The target is a cupin domain-containing protein from a Vulcanimicrobiota bacterium: MKHEFREDAFRWDGIEPSGYETGRQDVQGEGHRGVTRHIISGANGEPAAFSVRYFEVAPGGFTRLERHEHIHSVTVLRGRGHAIVGEDVHTIRAFDHIYVSPRTLHQFVNDSTEPLGFLCVVDALRDRPEPATSADIDSLQQNEVTAGHFRL

The starting design is a minibinder of 68 residues: GVAEDLAFLREVFRRVRSPQERNALRGDLIYALYILKKAYPDRGGRYSRDELIEAYAREVRRYAARQQ

Backbone model:
Amino acid sequence: MKHEFREDAFRWDGIEPSGYETGRQDVQGEGHRGVTRHIISGANGEPAAFSVRYFEVAPGGFTRLERHEHIHSVTVLRGRGHAIVGEDVHTIRAFDHIYVSPRTLHQFVNDSTEPLGFLCVVDALRDRPEPATSADIDSLQQNEVTAGHFRL
Amino acid sequence: GVAEDLAFLREVFRRVRSPQERNALRGDLIYALYILKKAYPDRGGRYSRDELIEAYAREVRRYAARQQ
């Protein structure tokens, strides 16, 4: 099965947004803003050990600050922004690669005026993400490297 | 009007001290503009400047109220 990429829409034919923004609108208090998820592999029940997803983060948007046992293998496809990975902050732009190891706190943030889009490969069968705790937030705030860079 | 809204925005920016608060406010303003442009894509390709400034000012005031 081929899903043709449409550059003008920056979308793959037959791949629709799924799951991440339940209700098709941002919900205050969910810890994320302006994020859509598109399942590239597995959208039609394809068997695989992993899932390939495309996430797009709107200008001024951000993913939830969270951790989980499964890893992320992330490749930026468009735009720029920054990622919190553990105690590090990485500026990111198209074609950069970010590996998120098990149980490492992470968040992708788009403070630019253009969409930030990335592929994210994860295990198909995986644990449920855990939002950052109060202790996690305090730690990020006290660390000069990460203070000012995470979003809630 | 516009002059009052700009004065309010300047006051909010003057009060914001930490990098976290400043960067969060910048992100909020960028997102608000994105949503506004998305909501009105076909109104002749233009918004009134005053309407955009007022929308920003409302979002900033609402955000500042949450911070207190």

The site is built mainly from target loops, and the binder meets it with helix 2. Binder Gln20 and Asn23 hydrogen-bond to the target backbone at Phe150 and Gly148, respectively. Target Arg33 forms a hydrogen bond with the backbone of binder Gly27 and a salt bridge with binder Asp28. Binder Ile30, Tyr31 and Tyr34 gather around the target's Ala58, Pro59 and Gly60.

Every structure here is predicted, and every binding outcome is computed from such structures rather than measured. Each step edits the parent sequence, meaning the best design so far, and is compared with it.

The first step changes binder Tyr34 to Glu, removing a ring that rests against target Ala58 and Pro59. The binder bearing this edit is predicted to stick far worse than the parent sequence. It has no reliable placement on the target, plausibly because a carboxylate is a poor partner for two nonpolar side chains.

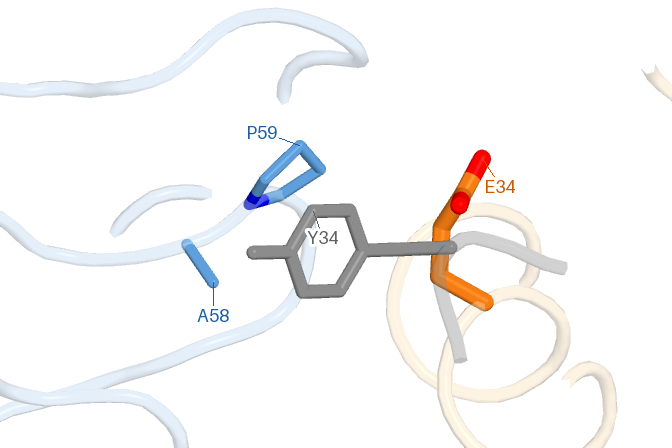
Tyr34 to Glu is overlaid on the parent pose near target Ala58 and Pro59, with the old side chain gray, the new one orange and target residues blue. Only one of the repeated predictions is pictured each time, with dashes for its possible hydrogen bonds; the discussion ignores those that don't recur across predictions.

Next come Gln20 to His and Tyr31 to Glu. Gln20 lies against target Phe150 as well as bonding to its backbone, while Tyr31 covers target Arg33, Gly34 and Gly60. In silico, the pair should lower affinity sharply. No clear binding mode emerges, and either edit could be responsible.

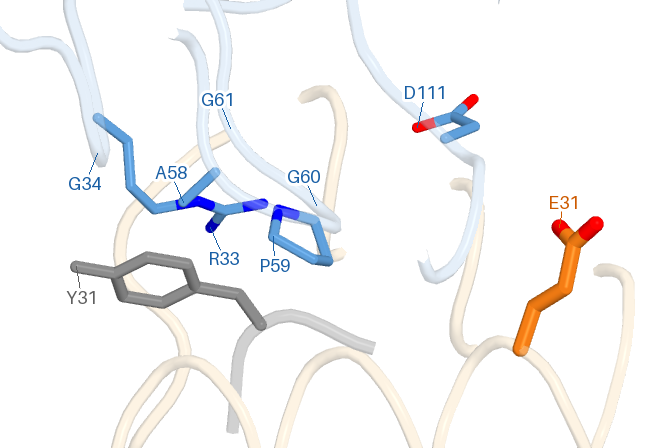
Tyr31 to Glu is overlaid on the parent pose beside target Arg33, Gly34 and Gly60.

The third step changes Gln20 to Glu alone, again at target Phe150. When it is applied, contact with the target should weaken. The binder's position becomes uncertain. Glutamate has nearly the shape of glutamine but cannot donate a side-chain hydrogen bond, so the loss of that bond or the added charge may explain the result.

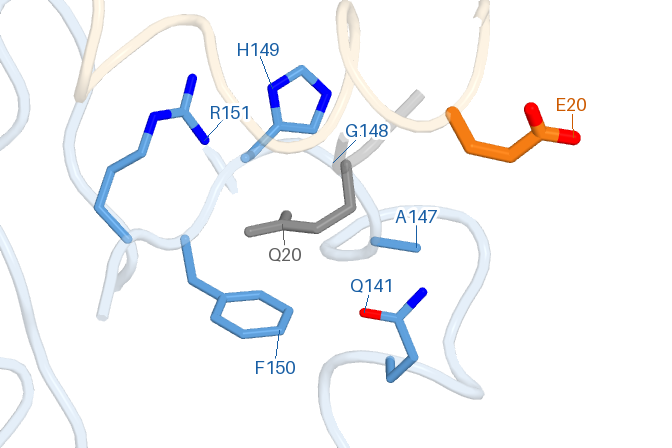
Gln20 to Glu is overlaid on the parent pose near target Gly148, His149 and Phe150.

Binder Ile30 nestles against target Pro59, Gly60 and Thr113. With Ile30 to Met, predicted binding comes out much weaker than for the parent sequence. The complex is too uncertain to read contacts from. Both residues are hydrophobic, which suggests that the compact, branched shape of isoleucine matters.

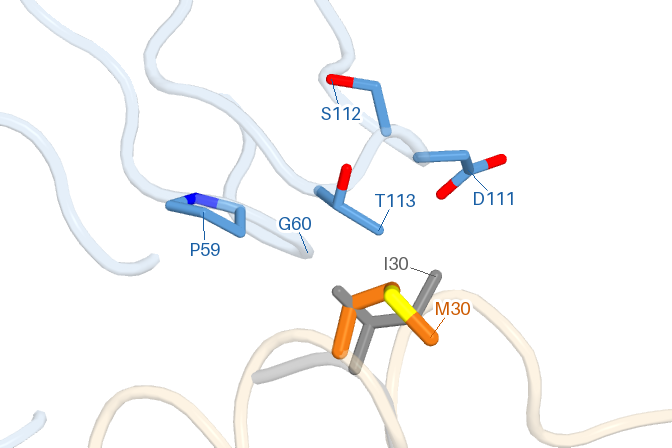
Ile30 to Met is shown with target Pro59, Gly60 and Thr113.

The fifth step pairs Gln20 to Thr, at target Phe150, with Tyr31 to Gln, at target Arg33, Gly34 and Gly60. Introducing both greatly lowers the predicted affinity, and the binder finds no dependable seat. Threonine may be too short to reach the target backbone, and glutamine lacks a broad ring face, but the effects cannot be separated.

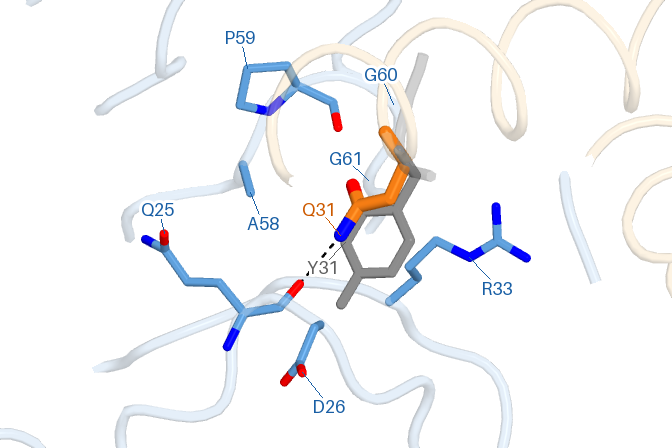
Tyr31 to Gln is shown with target Arg33, Pro59 and Gly60.

The parent sequence is still the starting design when the sixth step changes Ile35 to Gln. This helix 2 residue makes no lasting contact with the target. The edited binder is expected to stick far better, and it becomes the parent sequence.

Gln35 has no lasting target contact either, but the binder shifts and helix 3 joins the interface. Binder Glu59 forms a salt bridge with target Arg33, and binder Arg66 lies against target Leu152 and hydrogen-bonds to its backbone. These additions probably supply the gain, though the contacts do not explain why the edit moves the binder.

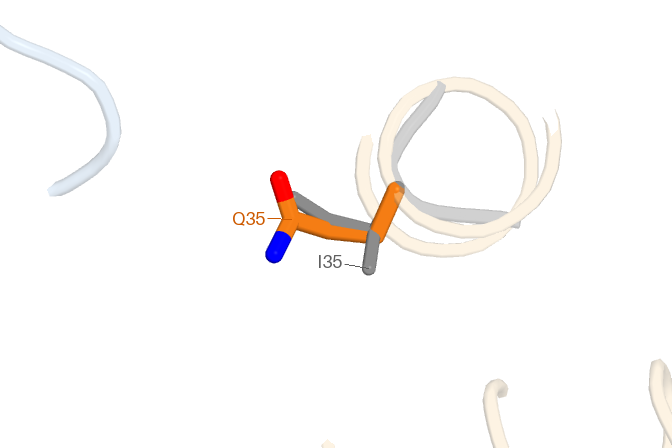
Ile35 to Gln is shown with no target residue close enough to be drawn.

Step seven combines Tyr31 to Leu with Arg66 to Glu, replacing the ring beside target Arg33 and the side chain that holds target Leu152. In silico, these edits should cut affinity severely. No trustworthy arrangement remains. Losing the flat ring could be to blame, as could shortening residue 66 and reversing its charge.

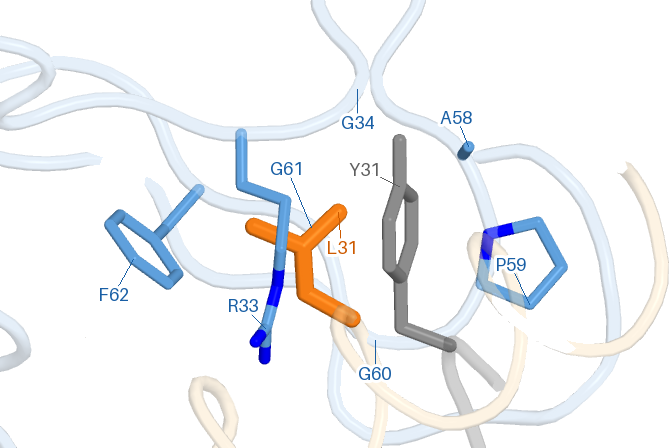
Tyr31 to Leu is overlaid on the parent pose near target Arg33, Gly34 and Gly60.

Step eight makes Gln20 to Phe and Ala64 to Leu. In the current parent, Gln20 hydrogen-bonds to the backbone of target Gly148, His149 and Phe150 and leans on Gly148 and Phe150. Ala64, in helix 3, has no consistent target contact. When both edits are applied, binding should strengthen, and this variant becomes the parent sequence.

Phe20 sits against target Phe150 and Leu152, Leu64 makes no consistent target contact, and binder Tyr31 loses touch with target Gly34. Burying nonpolar surface at position 20 may more than repay the lost hydrogen bonds, although a contribution from Leu64 cannot be excluded.

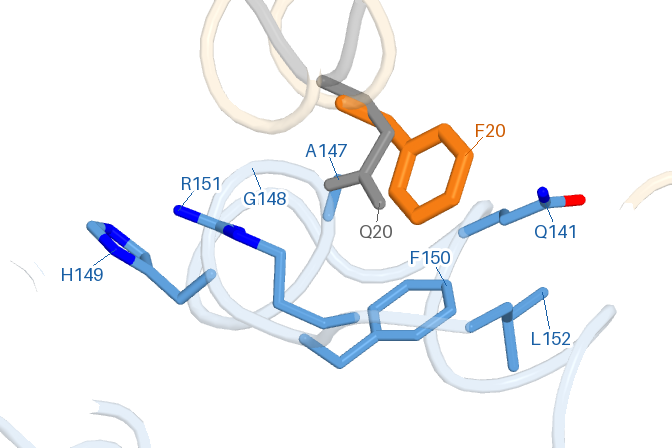
Gln20 to Phe is shown with target Gly148, Phe150 and Leu152.

The next edits are neighbors, Ile30 to Tyr and Tyr31 to Leu. Ile30 now touches target Pro59, Gly60 and Asp111, and Tyr31 touches target Arg33 and Gly60. With this pair, computed binding comes out far weaker, and the binder cannot be placed with confidence. A ring may be too bulky at position 30 and missed at position 31, but neither edit is isolated.

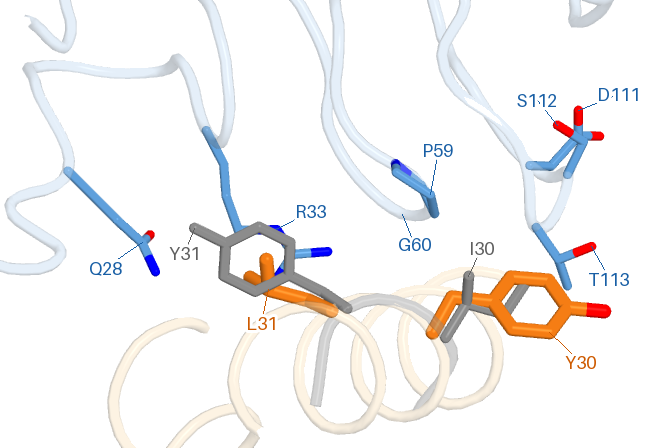
Ile30 to Tyr and Tyr31 to Leu are overlaid on the parent pose near target Arg33, Pro59, Gly60 and Asp111.

Step ten changes Phe20 to Lys, at target Phe150 and Leu152, and Glu59 to Ser, at the salt bridge to target Arg33. Introducing them lowers the modelled affinity steeply. Lys20 rests on target Gly148 and Phe150 but misses Leu152, and Ser59 only grazes target Arg33. Binder Arg66 is no longer near the like charge of that arginine, but any relief seems too small to offset the lost ring and salt bridge.

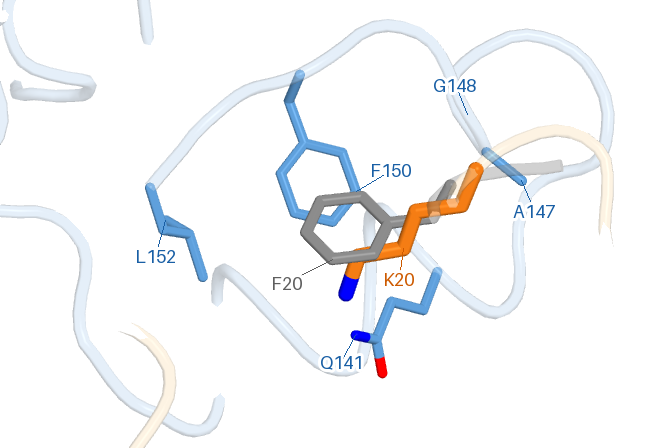
Phe20 to Lys is shown with target Gly148, Phe150 and Leu152.

Step eleven joins Phe20 to Glu, on the same nonpolar patch, with Arg62 to Gln, at a helix 3 residue that just brushes target Asp26. The binder bearing both is predicted to stick much worse, and its placement is unresolved. Putting a charge against target Phe150 and Leu152 is a likely cost, though position 62 may share the blame.

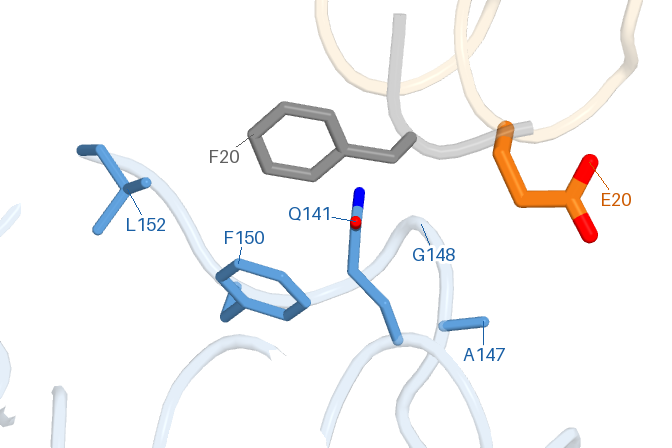
Phe20 to Glu is shown with target Gly148, Phe150 and Leu152.

Tyr31 to Glu now appears alone, replacing the ring against target Arg33 and Gly60. In silico, it should lower affinity greatly. No convincing complex forms, even though an acid beside an arginine looks attractive on paper. Target Arg33 already pairs with binder Asp28 and Glu59, and it probably gains more from a flat surface than from a third carboxylate.

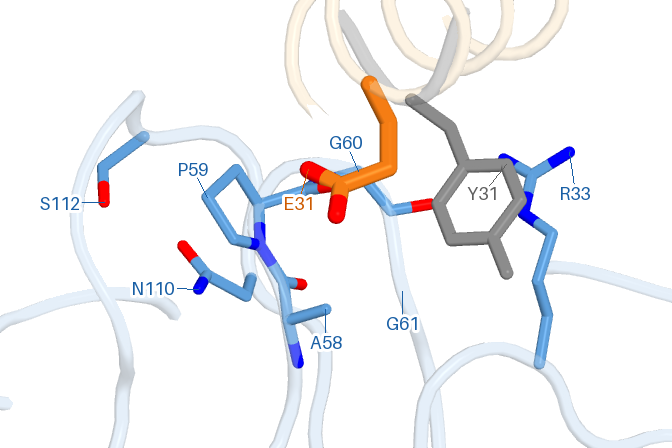
Tyr31 to Glu is overlaid on the parent pose near target Arg33, Pro59 and Gly60.

Step thirteen changes Tyr34 to Arg, where the binder covers target Ala58 and Pro59. When this edit is applied, contact should weaken drastically. The binding mode is again undefined. Both charges have now fared badly here, which points to a need for nonpolar surface.

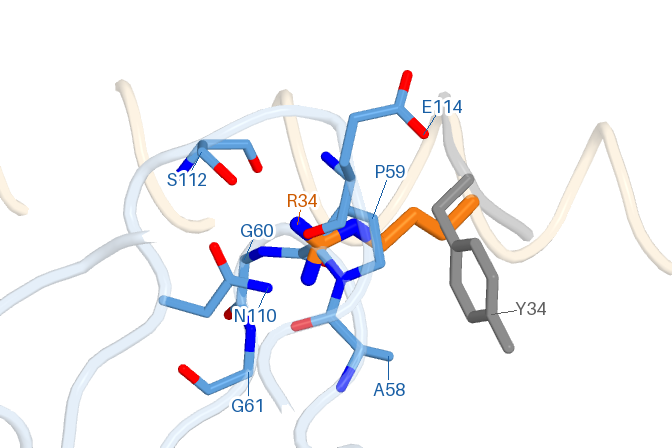
Tyr34 to Arg is overlaid on the parent pose near target Ala58, Pro59 and Glu114.

The following step makes Tyr34 to Leu, over the same two target residues. With leucine, predicted binding comes out far weaker than for the parent sequence, and no firm pose is found. Hydrophobicity alone thus seems insufficient. Aromatic rings stack well on proline, and all three replacements at this position lack one.

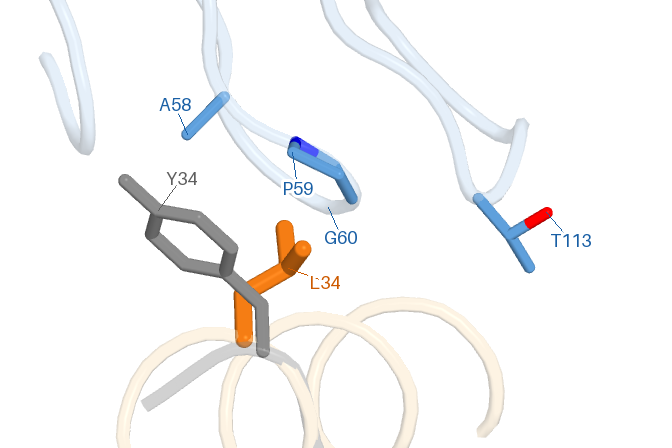
Tyr34 to Leu is shown with target Ala58, Pro59 and Gly60.

Step fifteen pairs Phe20 to Glu, at target Phe150 and Leu152, with Ile30 to Gln, at target Pro59, Gly60 and Asp111. Introducing the two greatly reduces the expected affinity. Glu20 lies against target Gly148 and His149 instead, while Gln30 meets target Pro59 and Thr113. The binder still docks, but polar side chains presumably make poor substitutes at one or both positions.

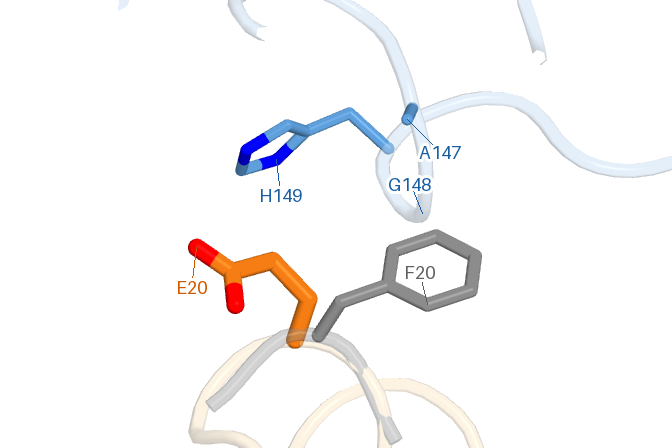
Phe20 to Glu is shown near target Ala147, Gly148 and His149, with the parent binder laid onto the new pose.

Step sixteen changes Tyr31 to Phe, beside target Arg33 and Gly60, and Gln67 to Met, at a helix 3 residue that skims target Leu152. This binder is predicted to stick about as well as the parent sequence, which is retained. Phe31 keeps both of the tyrosine's contacts, and Met67 settles against target Leu152. The ring at position 31 appears to matter more than its hydroxyl, unless the two edits offset each other.

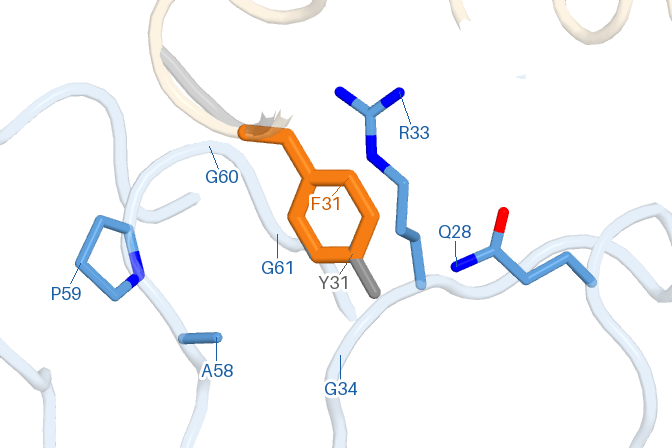
Tyr31 to Phe is shown with target Arg33, Pro59 and Gly60.

The best design overall comes from step eight and carries Gln20 to Phe, Ile35 to Gln and Ala64 to Leu. Its interface is modelled with confidence, and it is predicted to bind far better than the starting design.

Its sequence is: GVAEDLAFLREVFRRVRSPFERNALRGDLIYALYQLKKAYPDRGGRYSRDELIEAYAREVRRYLARQQ

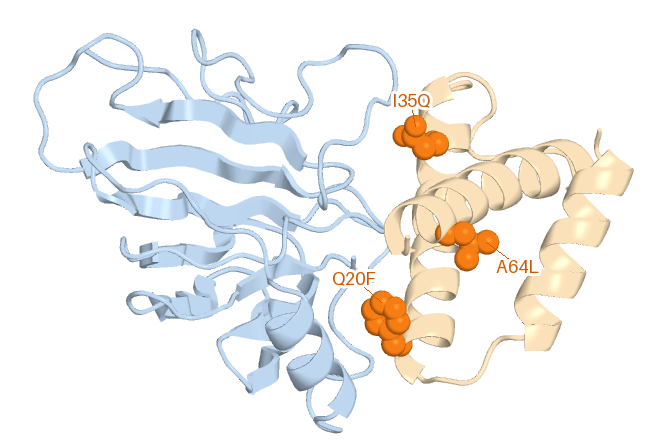
The whole final complex is shown with the target pale blue, the binder pale orange and the side chains that differ from the start as orange spheres.

For this target, the predictions favor closely fitted nonpolar surfaces along binder helix 2. They prefer isoleucine at position 30 and tyrosine at 34 around target Pro59, and an aromatic ring at 31 against target Arg33 and Gly60. They also favor phenylalanine at 20 against target Phe150 and Leu152, a benefit seen only alongside binder Leu64.

Polar contacts complete the favored interface. Binder Asn23 holds the backbone of target Gly148, and binder Gly27 and Asp28 engage target Arg33, although no step varies these three. Glutamine at 35 appears to act indirectly, bringing binder Glu59 to target Arg33 and binder Arg66 to target Leu152. The predictions argue against charge at positions 20 and 34, an acid at 31, longer or bulkier side chains at 30, and giving up the ring at either 31 or 34.